# Around a Lysine: Redesigning a Nanobody Interface on a Dihydroorotase

One lysine stands out on this patch of the target. The nanobody's longest loop folds around it, offering acidic side chains, greasy ones and stretches of bare backbone. The protein it belongs to is a dihydroorotase from the bacterium Polaribacter, and the chain used here may be only one domain of it. Every structure and every binding outcome below is computed, not measured, and any of them may be mistaken.

Target sequence: MKSYLITVLIVLGSLSLNAQETKIEVKKGDIFEIVKPSGNNYKHINFPRKNIILKKGGVLTNQTVNGKEVIVTKVTKKNNGSTKIKVKPTDGTGFYKVIKSVSINFEEAIKSGEIRVKEDS

Starting nanobody: QVQLQESGGGLVQTGGSLRLSCKASGRIFNSFLMAWSRQAPGKQREFVASILWINDRGYYSGSVKGRFTVSRDNAKETVYLQMNDLKPEDSAVYYCAAEKGGIDDDSDFLSYYWGRGTQVTVSS

Predicted structure:
């Protein structure tokens, strides 16, 4: 049942072509960078509510989240084709100092720029 | 309760090397992240290095990067910290830590098991 979409959609340009869509696949062990939120809060990274973070001794500065390298620990593909991933910081410092892991609505987080692929060769 | 046991500390001259070991039993060794921290007298405990179970990759503080290497031996359930080019400012009690919860733990909040520490003293 896990289909393999390797051949999905690449470019079939019989027609043009204008819409060339690159689908980013994600698997356990992949690394991303968290960037700035797309609004007042991250919309596609599911952090606990701010009052809960503060009650646990966390801090709400973007410096404790923005720029963090994170690794995928779990991938869940939903029936509608969307993907939820669970991630943890690679340095063990936690998001907002106290959050060990969070889930991310992957396709939307990539599209909105809240996370990006860390390409380093 | 002692769930992590550090060893390998001692006295060494500047420029020397030591290898610390951290033995962790079963479930604790399978933590997502194991780390080394250190505390010098009168200072707060600070991060030194970590190693992730999922990719076996080490991550380092800036003060030790390039001199220290963290590694893991699954058969011995032991994490190592190889410390090279030691300097007097590396003198501290070194603690092993393991993130609470196993690889499958769903807890959202960060917490650690800590070892008792091993003293490293670097003389001039």
């Amino acid at each position: 049942m896990k289909s393999y979409l390797i051949t999905v959609l690449i470019v079939l340009g019989s027609l043009s072509l204008n819409a060339q869509e690159t689908k980013i696949e994600v698997k356990k062990g992949d690394i991303f960078e968290i960037v700035k939120p797309s609004g007042n809060n991250y919309k596609h990274i599911n952090f606990p509510r701010k009052n809960i973070i503060l009650k646990k001794g966390g801090v709400l500065t973007n410096q404790t989240v923005n720029g963090k390298e994170v690794i995928v620990t779990k991938v869940t593909k939903k029936n509608n084709g969307s993907t939820k991933i669970k991630v943890k910081p690679t340095d063990g410092t936690g998001f907002y100092k106290v959050i060990k892991s969070v889930s991310i609505n992957f396709e939307e987080a990539i599209k909105s720029g809240e996370i990006r692929v860390k390409e380093d060769s | 309760q002692v769930q992590l046991q550090e060893s390998g500390g001692g006295l060494v001259q500047t420029g020397g090397s030591l290898r610390l070991s951290c033995k962790a039993s079963g479930r604790i060794f399978n933590s997502f992240l194991m780390a080394w921290s250190r505390q010098a007298p009168g200072k707060q405990r600070e991060f030194v290095a970590s190693i992730l179970w999922i990719n076996d990759r080490g991550y380092y503080s800036g003060s030790v990067k390039g001199r220290f290497t963290v590694s893991r031996d699954n058969a011995k359930e032991t994490v190592y910290l190889q410390m090279n080019d030691l300097k007097p400012e590396d003198s501290a009690v070194y603690y092993c830590a393991a993130e609470k919860g196993g690889i499958d733990d769903d807890s959202d909040f960060l917490s650690y098991y800590w070892g008792r520490g091993t003293q490293v003293t670097v003389s001039s």

Residues are numbered straight along each chain, not by an antibody scheme.

The distinctive lysine is the target's Lys100. In the starting design, the binder's Asp105 forms a salt bridge with it, while Asp108 pairs with it backbone to backbone. Beside it lies a greasy pocket of Ile52, Val98 and Ile99, filled by the binder's Phe109. Further along, the target's Ile71 meets Phe32 from CDR1 and Leu52 and Ile54 from CDR2. More target lysines, among them Lys28, Lys86 and Lys88, make the surroundings strongly positive.

## The CDR3 glycine and the tip of CDR2

The first variant is G101I. Gly101 sits in CDR3, where it only grazes the target's Lys100, and isoleucine gives this bare position a bulky, branched side chain. If G101I is made, binding to the target is predicted to be poorer. The model no longer settles on a clear placement for the complex, so there are no new contacts to read. A likely reason is that the added bulk does not fit a tight spot beside Lys100. The starting design remains the parent.

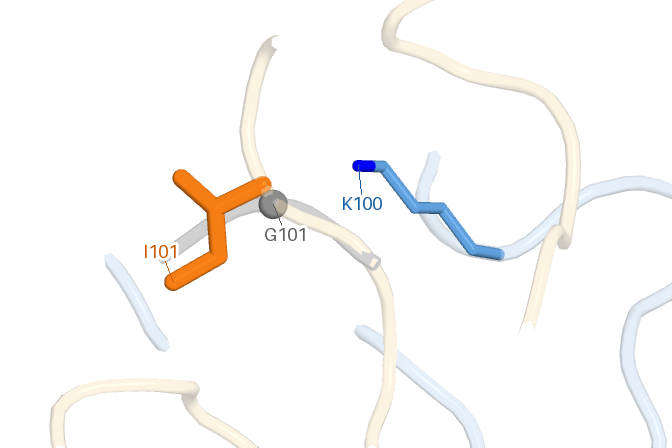
Close-up of G101I beside the target's Lys100, with the old side chain in gray, the new one in orange and the target in blue. The close-ups each come from a single predicted structure, whose polar contacts are dashed; the description keeps to bonds found in a majority of the models.

The next variant, N55E, is in CDR2. Asn55 makes only a glancing contact with the target's Ile71, and glutamate swaps its neutral amide for a negative charge. When you put N55E into the binder, predicted affinity for the target holds. Glu55 still only skims Ile71, now with Gly29 as well. It finds no lysine partner, which may be why the added charge brings no gain. The parent is unchanged.

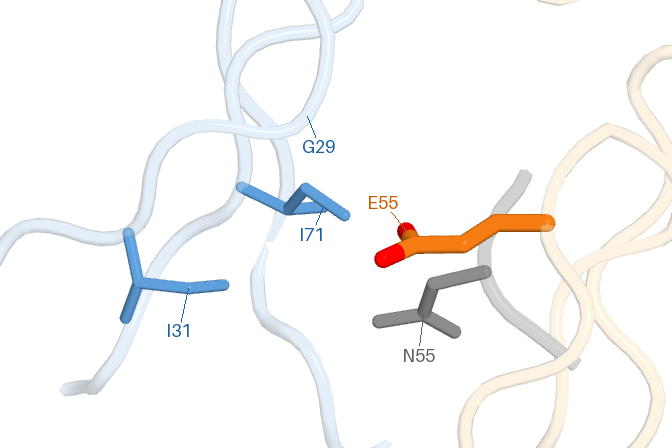
Close-up of N55E near the target's Gly29, Ile31 and Ile71.

## CDR1 and the far end of CDR3

F32Y+L33S+L110F changes three contact residues at once. In CDR1, Phe32 lies against the target's Ile71, Thr73 and Lys88, and Leu33 against Gly92. In CDR3, Leu110 rests on Thr93 and Lys100 while its backbone pairs with Val98. Logged: F32Y+L33S+L110F. Predicted affinity for the target: worsened. No dependable arrangement of the complex emerges. Serine is smaller and more polar than leucine, so a lost greasy contact at position 33 is one possible cause, but the three substitutions cannot be separated here. The parent stays as it was.

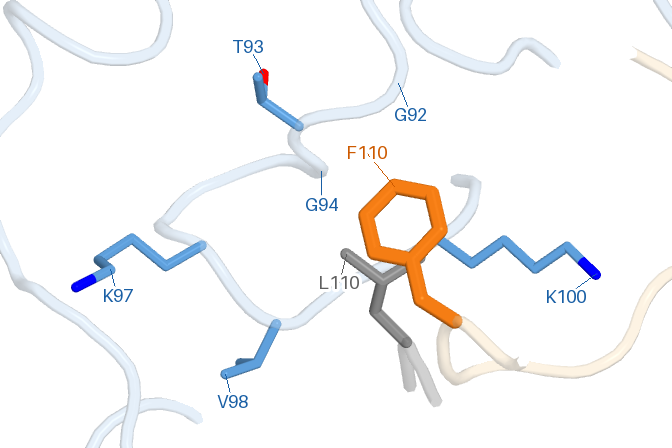
Close-up of L110F among the target's Gly92, Thr93, Gly94, Lys97, Val98 and Lys100.

## CDR2 against Ile71, and the acids of CDR3

I54K returns to CDR2. Ile54 nestles against the target's Ile71 and the side chain of Lys28, and lysine replaces its greasy surface with a long, positively charged chain. Relative to the parent, I54K makes the modelled interaction with the target weaker. Once more the model gives no trustworthy placement. Setting a positive charge close to Lys28, in a spot that held a greasy residue, probably costs more than it returns. The substitution is not carried forward.

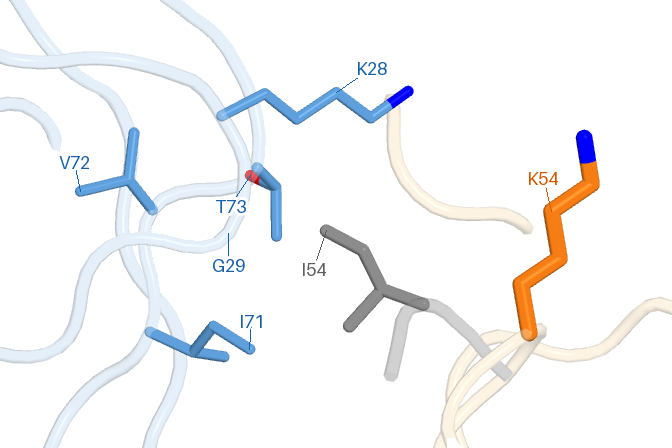
Close-up of I54K, laid onto the earlier design's pose, near the target's Lys28, Gly29, Ile71, Val72 and Thr73.

D106E keeps the charge and lengthens the side chain. Asp106, in CDR3, forms a salt bridge with the target's Lys86. Judged against the parent, D106E confers no predicted change in binding to the target. Glu106 pairs with Lys74 instead of Lys86. One salt bridge replaces another, which fits the even result. The parent keeps its aspartate.

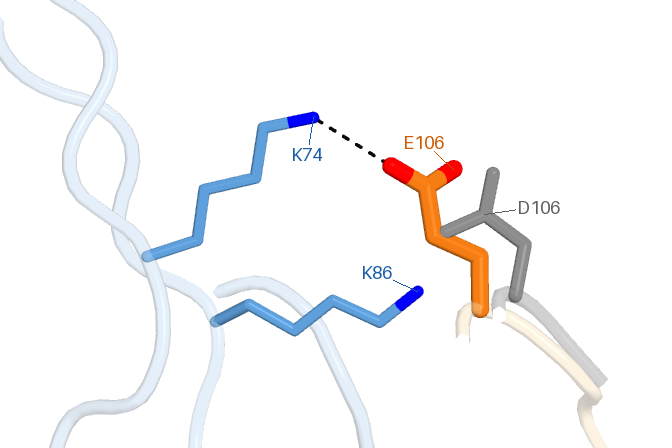
Close-up of D106E with the target's Lys74 and Lys86.

N55V+K100R+G101L joins two loops. Asn55 brushes Ile71, the binder's own Lys100 makes a backbone hydrogen bond to the target's Lys100, and Gly101 lightly touches that same target residue. If N55V+K100R+G101L is made, binding to the target is likely to be poorer, according to the model. The complex has no clear predicted pose. Leucine, like the isoleucine tried earlier, adds bulk at position 101, which may contribute, though the variant does not isolate it. None of the three is kept.

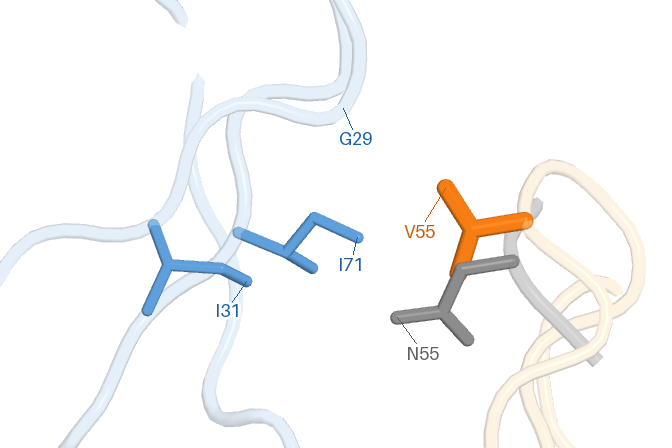
Close-up of N55V near the target's Gly29, Ile31 and Ile71.

## The greasy pocket and its rim

F109W exchanges one aromatic residue for a larger one. Phe109 fills the pocket formed by the target's Ile52, Lys56, Val98 and Ile99. When you put F109W into the binder, predicted affinity for the target rises. Trp109 keeps all those neighbors and adds Pro48, while the binder's Tyr59 gains a contact with Ile31. The broader aromatic surface probably covers more of the pocket. F109W is carried forward, and the design bearing it becomes the parent.

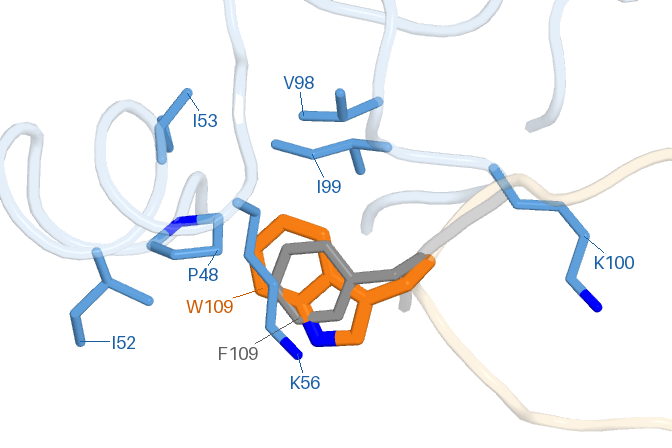
Close-up of F109W with the target's Pro48, Ile52, Ile53, Lys56, Val98, Ile99 and Lys100.

D108Y changes the residue next door. In this parent, Asp108 forms a salt bridge with the target's Lys86, and its backbone pairs with Lys100. Logged: D108Y. Predicted affinity for the target: maintained. Tyr108 gives up the salt bridge but lies against Pro48 and Ile99, and the backbone pairing survives. Trp109, meanwhile, loses its contact with Pro48. The new greasy contacts may simply offset what is lost. Asp108 stays in the parent.

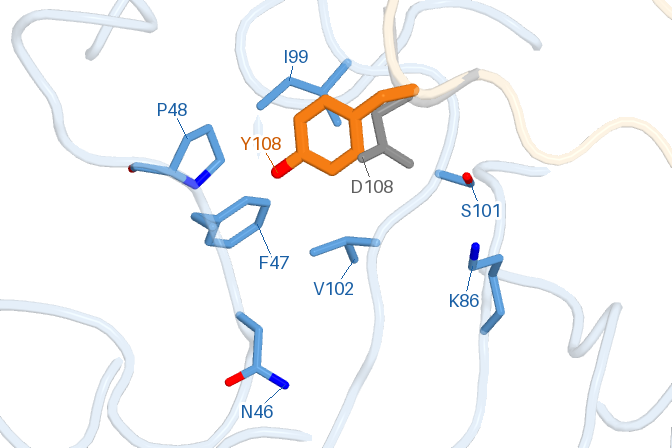
Close-up of D108Y near the target's Asn46, Phe47, Pro48, Lys86, Ile99, Ser101 and Val102.

## The middle of CDR3

I103F alters a residue with no lasting contact in the parent. Ile103 lies midway along CDR3, and phenylalanine is larger and aromatic. Relative to the parent, I103F makes the predicted interaction with the target stronger. Phe103 now rests on Lys28 and Thr73. Elsewhere, the binder's Arg57 forms a salt bridge with the target's Glu69, Tyr59 hydrogen-bonds to Glu69, and Leu33 reaches Asp91, while Phe32 and Ile54 each lose a contact. The larger ring probably turns an idle position into a working one. I103F joins F109W in the new parent.

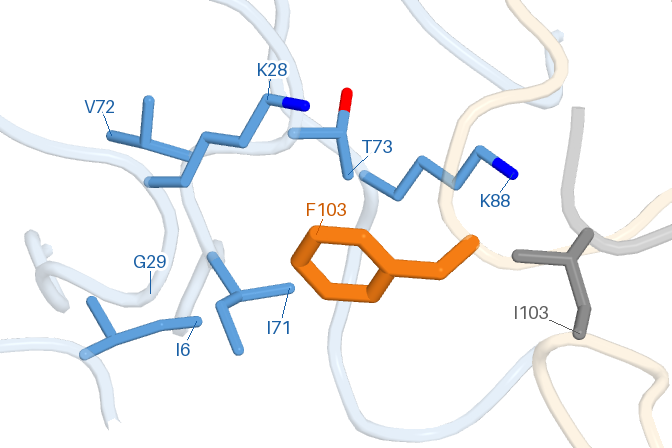
Close-up of I103F near the target's Ile6, Lys28, Gly29, Ile71, Val72, Thr73 and Lys88.

D108P goes back to the pocket's rim. Asp108 still has its salt bridge with Lys86 and its backbone pairing with Lys100, and proline carries no charge. Judged against the parent, D108P confers improved binding to the target, by prediction. Pro108 retains the backbone pairing but not the salt bridge. Asp106 also loses a salt bridge with Lys74, and Ser107 a backbone hydrogen bond to Ser101. These contacts do not explain the gain. D108P is nevertheless carried forward.

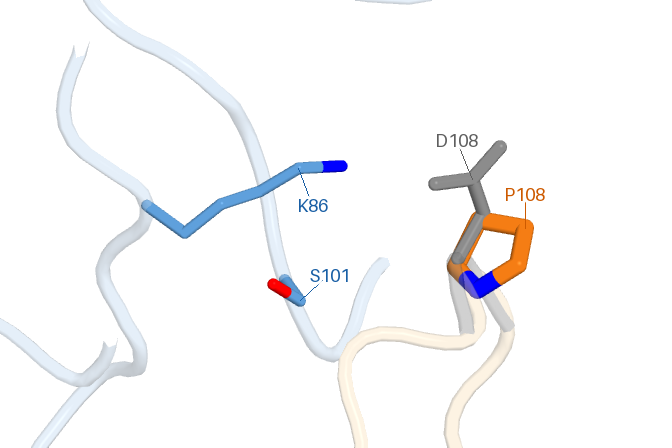
Close-up of D108P with the target's Lys86 and Ser101.

S107L replaces a small polar residue with a greasy one. Ser107 hydrogen-bonds to the target's Lys100. If S107L is made, binding to the target is likely to be much poorer, the model suggests. Leu107 makes a backbone hydrogen bond to Ser101, but its side chain cannot form the polar link a serine can. Some contacts appear elsewhere, including a salt bridge from Glu99 to Lys100, while Arg57 loses its salt bridge with Glu69. Placing a greasy side chain in this polar setting is a plausible cost. Ser107 remains in the parent.

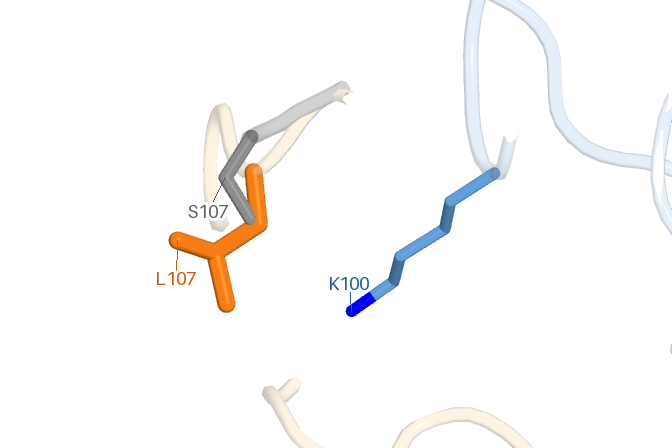
Close-up of S107L beside the target's Lys100.

## A CDR2 bystander and the pocket again

W53S trims a large aromatic residue in CDR2. Trp53 has no lasting contact with the target. When you put W53S into the binder, predicted affinity for the target holds. Ser53 makes no lasting contact either, which suits a position that takes little direct part in the interface. The parent keeps Trp53.

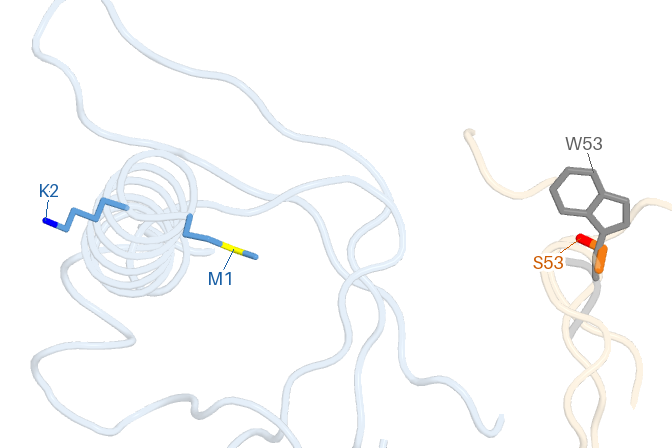
Close-up of W53S near the target's Met1 and Lys2.

W109R tests the pocket residue once more. Trp109 lies against the target's Pro48, Ile52, Lys56, Val98 and Ile99, and arginine is long and positively charged. Logged: W109R. Predicted affinity for the target: greatly worsened. The model loses any clear pose. A positive charge suits neither the greasy pocket nor nearby Lys56, which probably accounts for much of the drop. Trp109 stays.

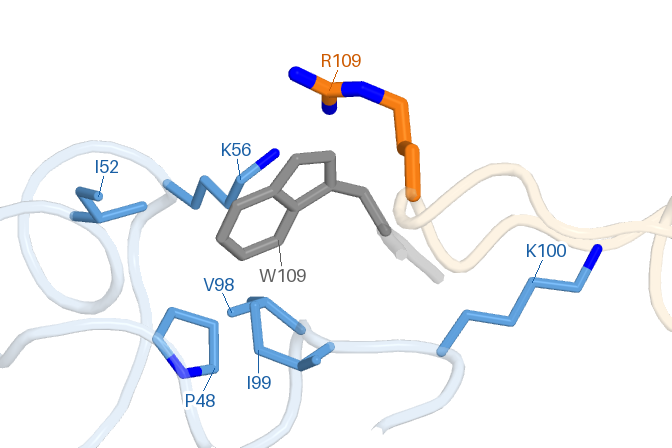
Close-up of W109R with the target's Pro48, Ile52, Lys56, Val98, Ile99 and Lys100.

## Position 106 and its neighbors

D106Q swaps an acid for a neutral, longer amide. In this parent, Asp106 lies against the target's Lys86. Relative to the parent, D106Q makes the modelled interaction with the target far weaker. Gln106 touches both Lys74 and Lys86, yet Phe103 loses a backbone hydrogen bond to Lys88 and Ser107 its hydrogen bond to Lys100. Removing a negative charge from among lysines may be part of the cost. The parent retains Asp106.

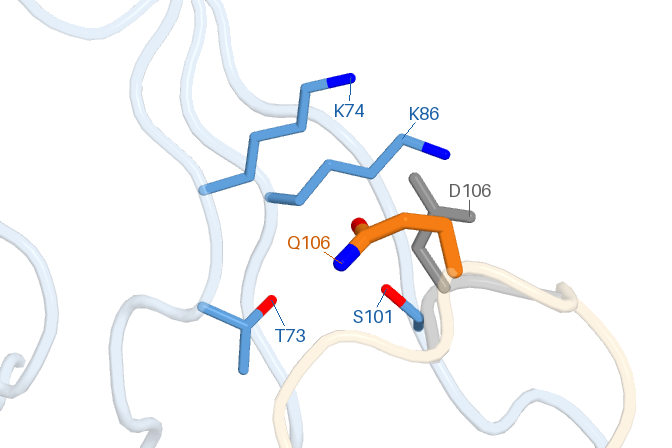
Close-up of D106Q near the target's Thr73, Lys74, Lys86 and Ser101.

F32Y+D56G+D106N tries the shorter amide alongside two other substitutions. Phe32 rests on Ile71, Lys88 and Pro89, Asp56 has no lasting contact, and Asp106 lies against Lys86. Judged against the parent, F32Y+D56G+D106N confers no predicted change in binding to the target. Tyr32 now meets Lys88 and Lys100. Asn106 keeps Lys86 and hydrogen-bonds to Thr73 and Ser101, which might compensate for its missing charge. The even result belongs to the whole set, so it clears no single substitution. None is carried forward.

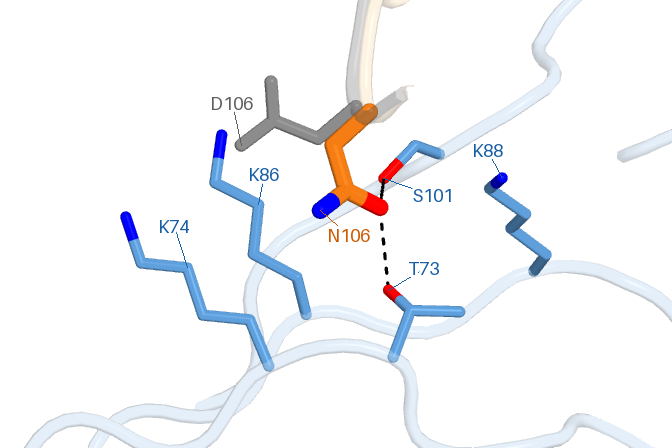
Close-up of D106N near the target's Thr73, Lys74, Lys86, Lys88 and Ser101.

## Both ends of CDR3

E99D+P108E+Y112L spans the loop. Glu99 lies against the target's Lys100, Pro108 pairs with it through the backbone, and Tyr112 hydrogen-bonds to the backbone of Gly92. If E99D+P108E+Y112L is made, binding to the target is likely to be better, by the model's reckoning. Asp99 forms a salt bridge with Lys100, and Glu108 extends its backbone pairing to Ser101. Leu112 only grazes Gly92. In CDR2, Ser50 gains a hydrogen bond to the backbone of Thr90. The new acid–lysine pairing probably helps, but the gain cannot be divided among the three. All are carried forward.

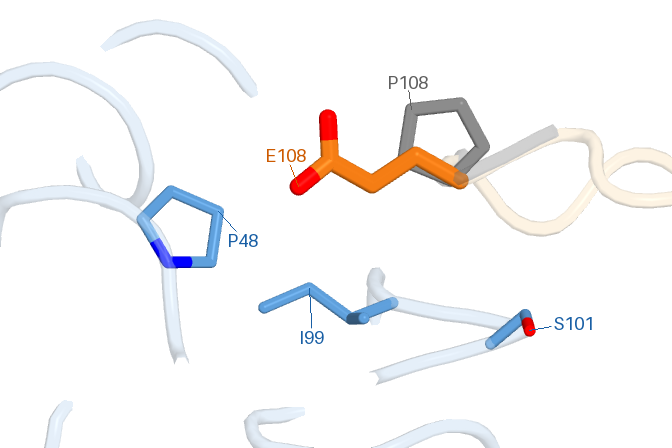
Close-up of P108E near the target's Pro48, Ile99 and Ser101.

This last variant is the overall best, combining E99D, I103F, D108E, F109W and Y112L relative to the starting design. It is predicted to bind far better than that design.

Final nanobody: QVQLQESGGGLVQTGGSLRLSCKASGRIFNSFLMAWSRQAPGKQREFVASILWINDRGYYSGSVKGRFTVSRDNAKETVYLQMNDLKPEDSAVYYCAADKGGFDDDSEWLSLYWGRGTQVTVSS

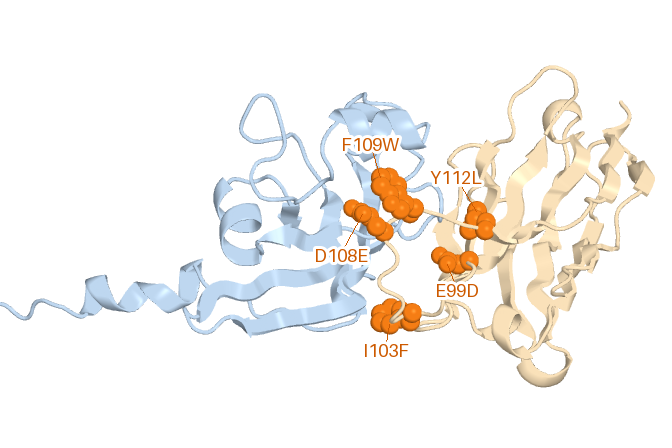
The whole final complex, with the target in pale blue, the binder in pale orange and the side chains that differ from the start as orange spheres.

## What this target wants from a binder

The predictions favor a broad aromatic residue at binder position 109, set into the pocket of Pro48, Ile52, Lys56, Val98 and Ile99. Tryptophan outranks phenylalanine there, and arginine fares very badly. Phenylalanine at 103 is also favored, resting in the final model on Ile71 and Thr73.

Around the target's Lys100, acids at 99 and 105 suit the positive charge, though E99D was tested only in company. Position 108 is more tolerant: its backbone pairing with Lys100 persists with every residue tried, so the side chain's charge seems less important. At 106, either acid works, glutamine looks costly, and asparagine remains unsettled. Serine is the better choice at 107.

Greasy residues at 32, 33, 52 and 110 line the rest of the final interface, but the substitutions tried at 32, 33 and 110 came in groups, so their separate worth is unknown. What the predictions advise against is bulk at Gly101, a positive charge at 54 or 109, and a greasy side chain at 107. Positions 53 and 55 offer little leverage in the single substitutions tried.